Mutational analysis of a minibinder against a helix-turn-helix transcriptional regulator

The target is a helix-turn-helix transcriptional regulator from Bacillota.

Target sequence: MSNLVRETRISKGITQTKLAEMANISRPYLSDIEKGDSNPSAQIAISIARSLDTTVENIFLSDLSYMNNKKKEASK

Starting binder sequence: MSEEEKRKALKILYEEMKKVLEKLAEKGGEEAKKAYEIQREVMKEIFVENPEEATVRDVEVFREAFREAFKGIDPELQKQMDKVLDEFKEVLQ

In silico complex, binder last:
Amino acid sequence: MSNLVRETRISKGITQTKLAEMANISRPYLSDIEKGDSNPSAQIAISIARSLDTTVENIFLSDLSYMNNKKKEASK
Amino acid sequence: MSEEEKRKALKILYEEMKKVLEKLAEKGGEEAKKAYEIQREVMKEIFVENPEEATVRDVEVFREAFREAFKGIDPELQKQMDKVLDEFKEVLQ
Repeated sequence: MSNLVRETRISKGITQTKLAEMANISRPYLSDIEKGDSNPSAQIAISIARSLDTTVENIFLSDLSYMNNKKKEASK
Repeated sequence: MSEEEKRKALKILYEEMKKVLEKLAEKGGEEAKKAYEIQREVMKEIFVENPEEATVRDVEVFREAFREAFKGIDPELQKQMDKVLDEFKEVLQ
């Protein structure tokens, strides 16, 4: 699943290494999350969002809102 | 372009970017100096330390962050940075 972690992190001037430290996860795992190759647990998603001073909704659930709009189009 | 040539090109462009940021930081005072340190560190991690993961989208996100961080400081240096960032995109495409 795509998300806005990488974009948000870069916009806030935070290195991947630093975000991984703040969220207490490995840098390779954070890289996988940023690419959408791994879906973090709710606890890890909350930790990342707090580290970026934002919400899980802003960085993970924005894609869910986009996906819901696609479902509405497909039902026509 | 080979991965070796890509790494060399990105490192050269990083050094050019760093020089432009240094000049902006000198003109913008303490907040600009803080922004310089932050922006330089992020760009080094993306384009020098992990170039294989770098994307054109990374360049555009940085461009927007850069414009906000150095807003109103020296339009000619802003144009120089835009040219350097366009070269980053050419290497990554």

All structures and outcomes described here are computed predictions, not experimental measurements.

The first variant carries D82E, and its predicted effect on binding, judged against the starting design, is neutral. Position 82 lies in helix 4 of the binder, where neither aspartate nor the longer glutamate makes a lasting contact with the target. The starting sequence remains the working design, on which the next variant is built.

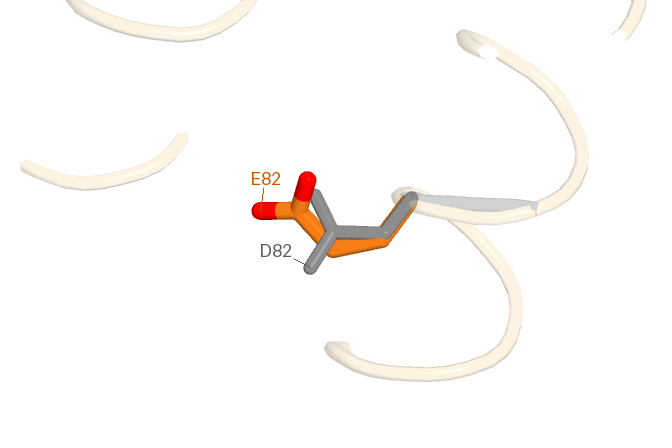
Close-up of D82E, with the old side chain in gray and the new one in orange; target residues, blue in the close-ups, are too distant to appear here. In every panel, a dashed line is a polar contact in that particular model; the description keeps to bonds found in a majority of the models.

The next mutation is E45N, and the result is predicted to be a far looser binder than the working design. E45, in binder helix 2, forms a salt bridge with target R9, lies against target T15 and Q16, and hydrogen-bonds to the backbone of Q16 and T17 as well as to T17 itself. With asparagine, no reliable bound arrangement emerges. A shorter, uncharged side chain probably cannot maintain this network, and E45 is kept.

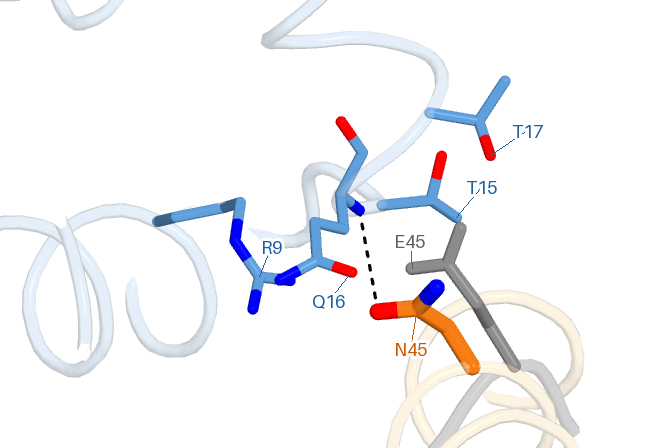
E45N is shown with target R9, T15, Q16 and T17.

With V61S, the binder is predicted to bind less tightly. V61, in binder helix 3, rests against target E7, I10 and S11, whereas serine reaches only I10. Binder A65 gains a contact with target S11, but this apparently does not make up for replacing valine's branched nonpolar surface with a small polar group. The mutation is dropped.

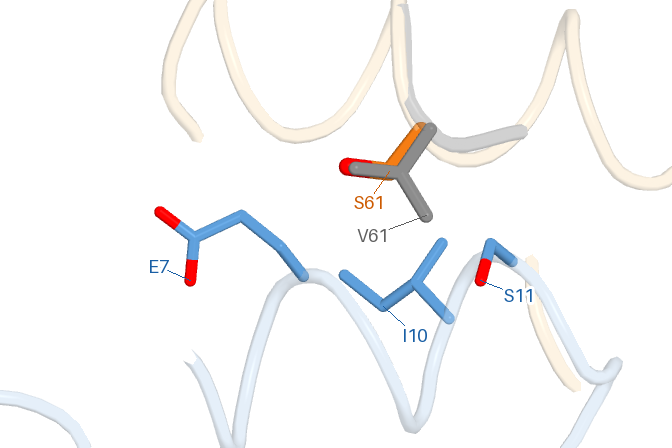
V61S is shown beside target E7, I10 and S11.

Judged against the working design, the E53R variant's modelled hold on the target is far looser. E53 sits in the binder loop between helices 2 and 3 and forms a salt bridge with target R27. The arginine variant cannot be placed on the target with confidence, plausibly because reversing the charge turns attraction into repulsion. The working design is unchanged.

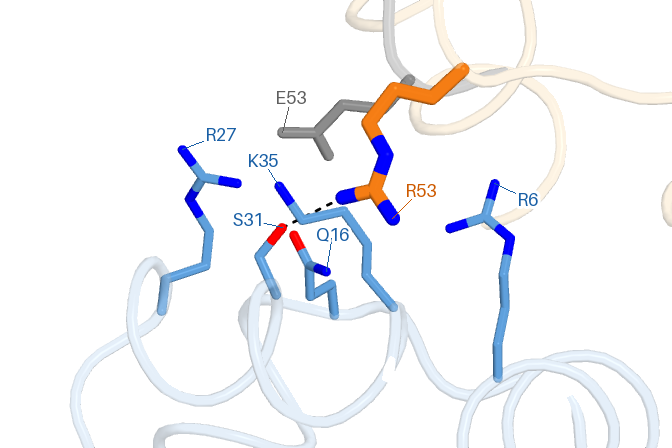
E53R is shown among target R6, Q16, R27, S31 and K35.

For I46W, predicted binding deteriorates sharply. I46, in binder helix 2, makes a hydrophobic contact with target I10, and substituting tryptophan leaves the complex poorly defined. The indole ring is also largely nonpolar, so the likelier difficulty is its size and shape in a space that accommodates isoleucine. I46 is retained.

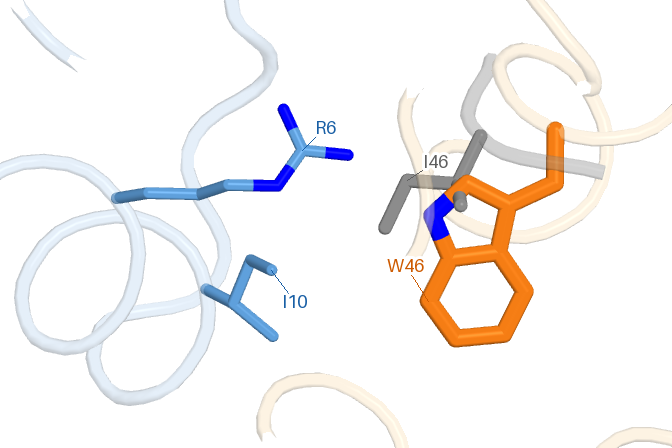
I46W is shown with target R6 and I10.

The computed effect of E45S on binding is a large reduction. No dependable binding mode replaces the one in which the binder's glutamate engages target R9, T15, Q16 and T17. Serine can form hydrogen bonds, but like asparagine it presumably lacks the reach and charge to link the arginine with the nearby backbone. The variant is set aside.

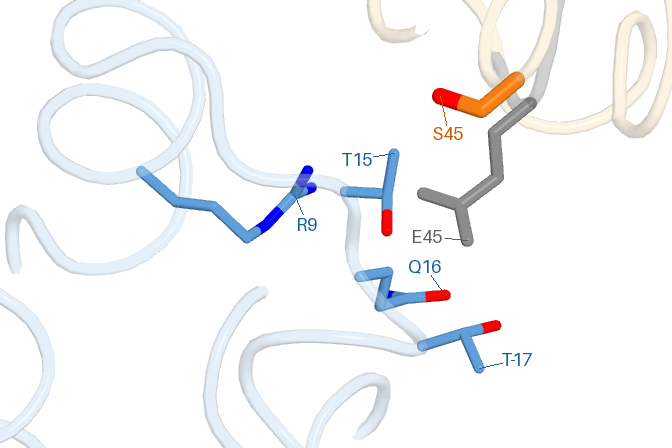
E45S is shown beside target R9, T15, Q16 and T17.

The next variant, A54R, is predicted to be a much looser binder than the working design. A54, in the binder loop, only grazes target R6, and with arginine there the binder's position becomes uncertain. A long cationic side chain could crowd the interface, repel R6 or both, so even a residue that makes little contact may not be free to change. Alanine stays.

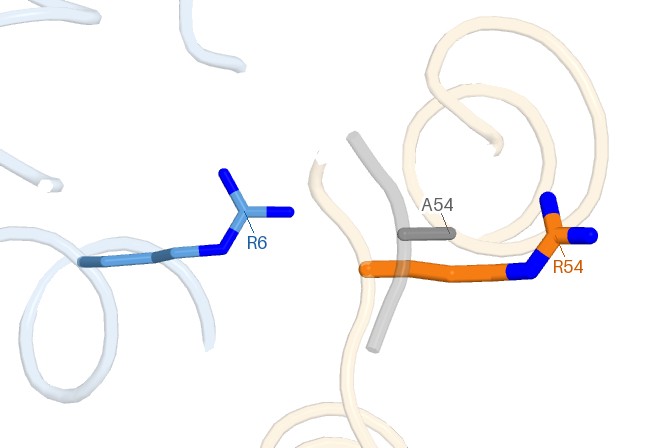
A54R is shown next to target R6.

With D58Y, the binder is expected to bind far less tightly. D58, in binder helix 3, forms a salt bridge with target R6 and touches target I10. The tyrosine variant yields no convincing complex. The mutation removes the charge that pairs with R6 and adds a bulky ring, either of which might account for the loss, and it is not kept.

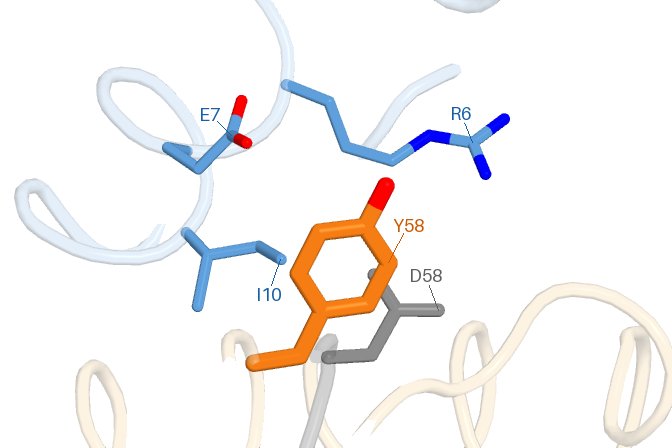
D58Y is shown with target R6, E7 and I10.

Relative to the working design, the I46P variant's predicted hold is far looser. Where isoleucine sits against target I10, the proline variant gives no trustworthy contacts to compare. Proline lacks a backbone amide hydrogen and tends to disrupt helices, so it may distort binder helix 2 as well as removing part of the nonpolar surface. The working design keeps I46.

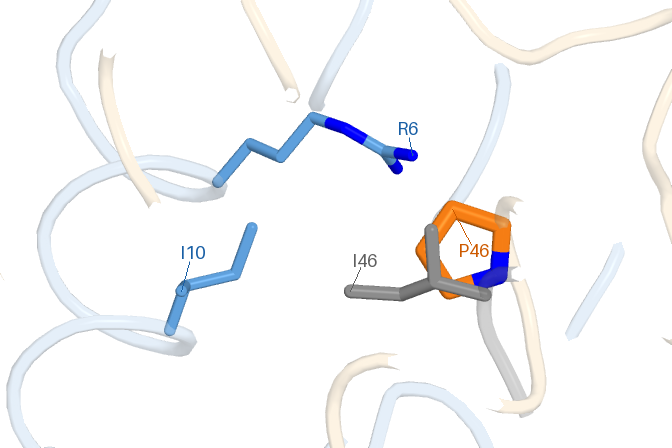
I46P is shown beside target R6 and I10.

For I46Y, modelled binding deteriorates greatly. The binder no longer settles into a well-defined position once tyrosine replaces the isoleucine that meets target I10. Together with the tryptophan and proline results, this suggests that the site favors a moderately sized aliphatic residue compatible with a helix, although no other such residue is tested. The mutation is discarded.

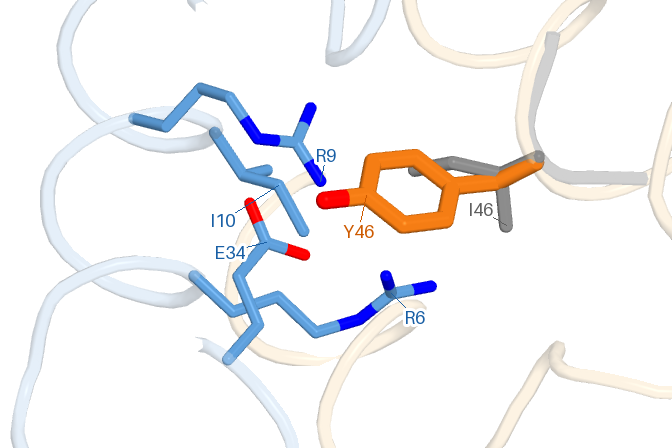
I46Y is shown among target R6, R9, I10 and E34.

The predicted effect of E45Y on binding is a large reduction. Tyrosine has ample length, yet the variant has no reliable fit to the target, where glutamate pairs with R9 and hydrogen-bonds to Q16 and T17. Asparagine, serine and tyrosine differ widely in size and all lack a carboxylate, which points to that group as the probable requirement. Binder E45 remains.

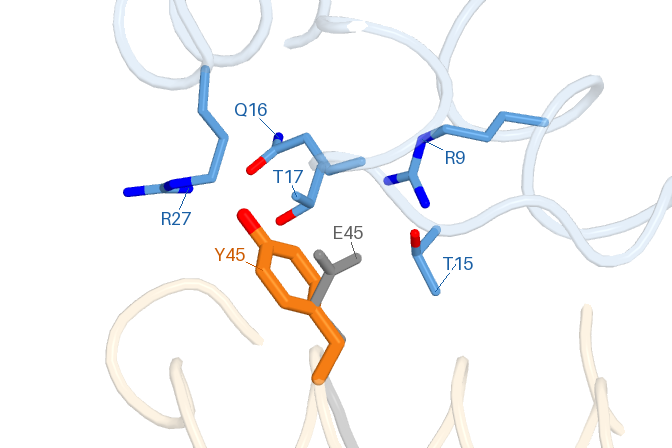
E45Y is shown with target R9, T15, Q16, T17 and R27.

The next mutation is Q39Y, and the result is predicted to be a tighter binder than the working design. Q39, in binder helix 2, has no persistent target contact. Tyrosine lies against target G13 and hydrogen-bonds to the backbone of target S11, while binder E53 gains a hydrogen bond to target S31. Glycine leaves the target's main chain accessible, which likely suits a flat ring tipped with a hydroxyl. Q39Y enters the working design.

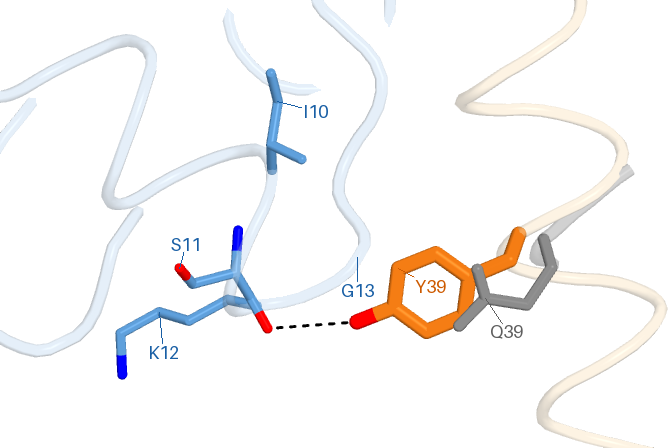
Q39Y is shown beside target I10, S11, K12 and G13.

With D58T, the binder is predicted to bind far less tightly than the new working design. The binder's aspartate contacts target R6 and I10 and forms a salt bridge with R6, whereas threonine leaves the bound arrangement unresolved. Because threonine is close to aspartate in size, lost charge is a more plausible explanation here than bulk, though its branching may also matter. D58 is kept.

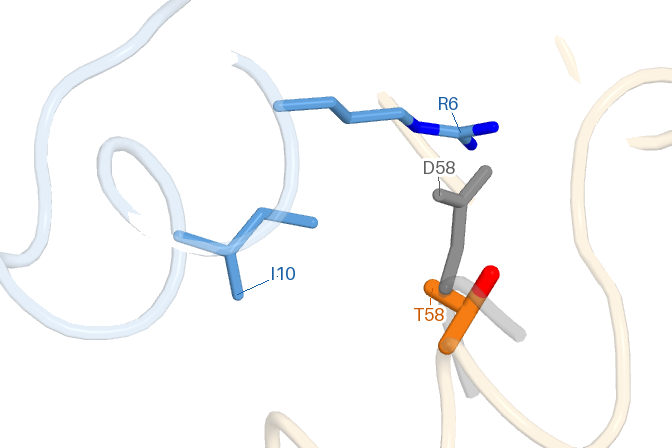
D58T is shown with target R6 and I10.

Judged against the working design, the E53D/A65Q variant's computed hold on the target is firmer. In the binder loop, E53 forms salt bridges with target R27 and K35, rests against K35 and hydrogen-bonds to target S31. The shorter D53 keeps the K35 salt bridge and adds a hydrogen bond from its backbone to target R6. In binder helix 3, A65 only brushes target S11, whereas Q65 packs against it, and binder F62 comes into contact with target I10. The loop thus stays acidic while the helix covers more of the target, but neither mutation is tested alone, so the gain cannot be assigned to either. Both are carried forward.

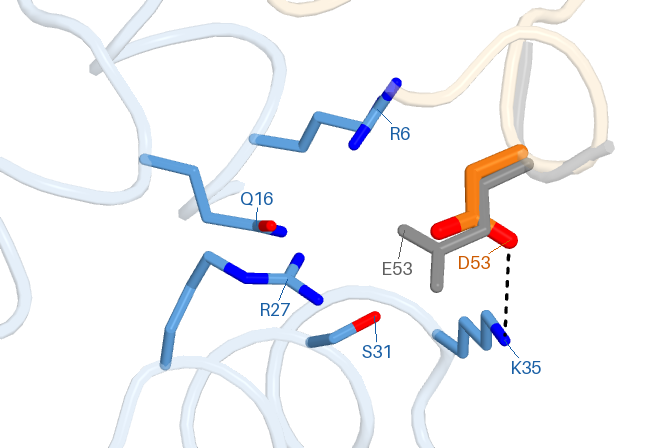
E53D is shown among target R6, Q16, R27, S31 and K35.

For N50Y, predicted binding improves. N50, in the binder loop, scarcely reaches target R27, while tyrosine both lies against that arginine and hydrogen-bonds to it. An aromatic ring offers a broad surface for an arginine side chain, and the hydroxyl supplies a polar partner. This may be especially useful now that binder position 53 no longer pairs with R27. N50Y joins the working design.

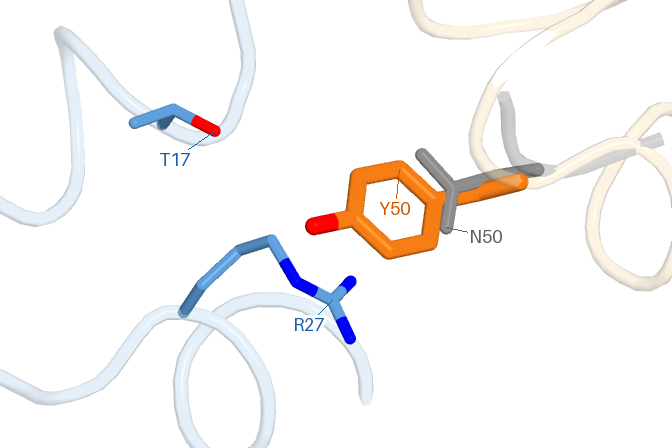
N50Y is shown with target T17 and R27.

The modelled effect of Y39W on binding is neutral. Binder Y39 at this stage hydrogen-bonds to the backbone of target I10 and S11 and covers target G13. Tryptophan gives up those hydrogen bonds and packs against I10, S11 and G13. Elsewhere, binder D53 loses its backbone hydrogen bond to target R6, and binder F62 loses contact with target I10. The broader packing may roughly offset these losses, and the working design keeps Y39.

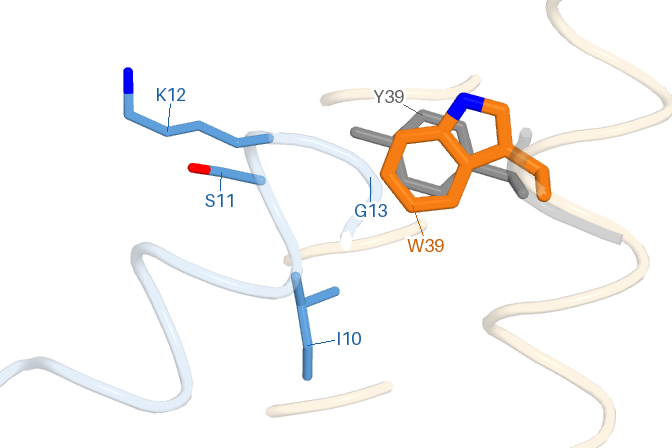
Y39W is shown beside target I10, S11, K12 and G13.

The next variant, D58E, is predicted to be a far looser binder than the working design. Glutamate retains the salt bridge with target R6 and the packing against target R6 and I10, so the contacts do not explain the result. Taken with the tyrosine and threonine variants, it suggests that negative charge is not sufficient and that aspartate's exact geometry matters. The mutation is not adopted.

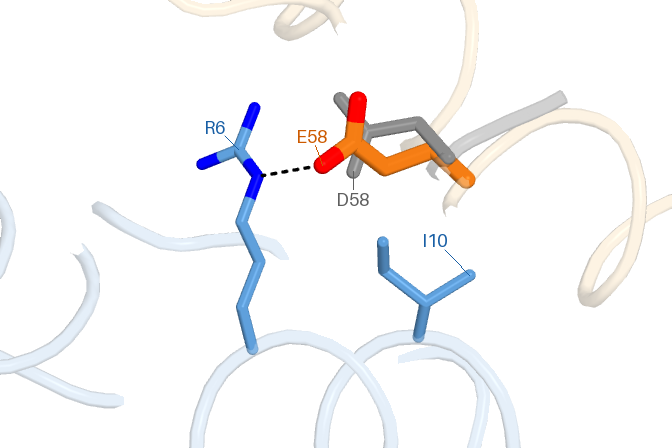
D58E is shown with target R6 and I10.

With Q65M, the binder is expected to bind about as tightly as the working design. Methionine sits against target S11 from binder helix 3, as glutamine does. The side chains are similar in length and different in polarity, so the contact probably does not depend on glutamine's amide. Q65 is retained.

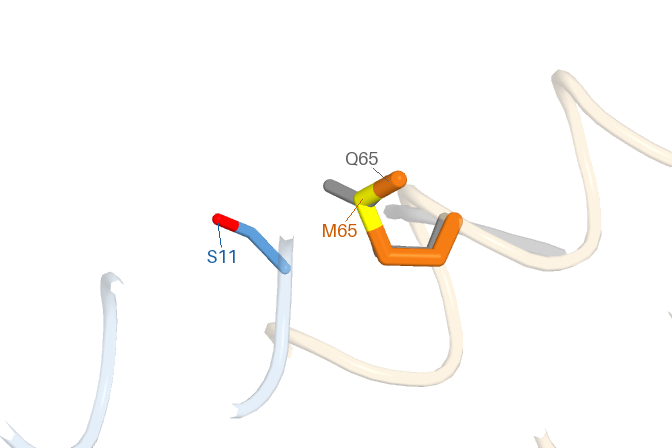
Q65M is shown next to target S11.

The best design overall carries Q39Y/N50Y/E53D/A65Q. It is predicted to bind far better than the starting design, and its interface is modelled with confidence.

Final binder sequence: MSEEEKRKALKILYEEMKKVLEKLAEKGGEEAKKAYEIYREVMKEIFVEYPEDATVRDVEVFREQFREAFKGIDPELQKQMDKVLDEFKEVLQ

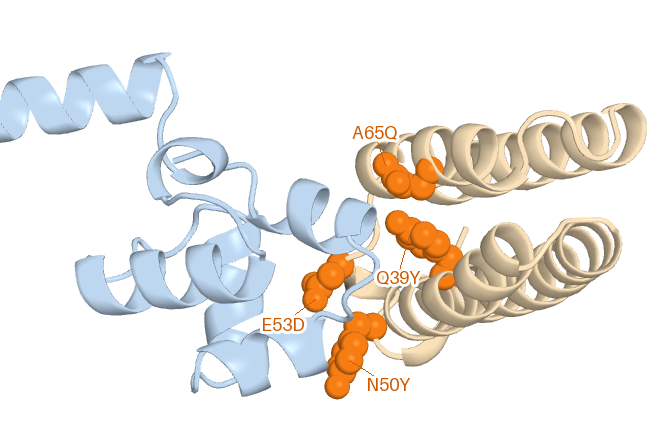
The final complex is shown with the target in pale blue, the binder in pale orange and the side chains that differ from the start as orange spheres.

The predictions favor a binder that covers the target surface from I10 to I14 with nonpolar side chains and meets the surrounding basic residues with well-placed acids. In the final model, binder I46, V61 and F62 gather around target I10, while binder I38 and V42 cover target G13 and V42 also reaches target I14. Isoleucine is preferred to aromatic residues or proline at binder position 46, and valine to serine at 61. The favored acids are glutamate at binder position 45, for target R9 and the backbone of Q16 and T17, and aspartate at binder position 58, for target R6. Binder position 53 accommodates either acid near target K35, with aspartate favored in combination with Q65.

Around this core, the predictions favor aromatic residues where the starting side chains make little contact: tyrosine or tryptophan at binder position 39, over target G13, and tyrosine at binder position 50, against target R27. Glutamine and methionine serve about equally at binder position 65, beside target S11. On the binder, the predictions argue against removing the carboxylate at position 45, replacing aspartate at 58 even with glutamate, and placing arginine at 53 or 54, where the loop faces positively charged target residues.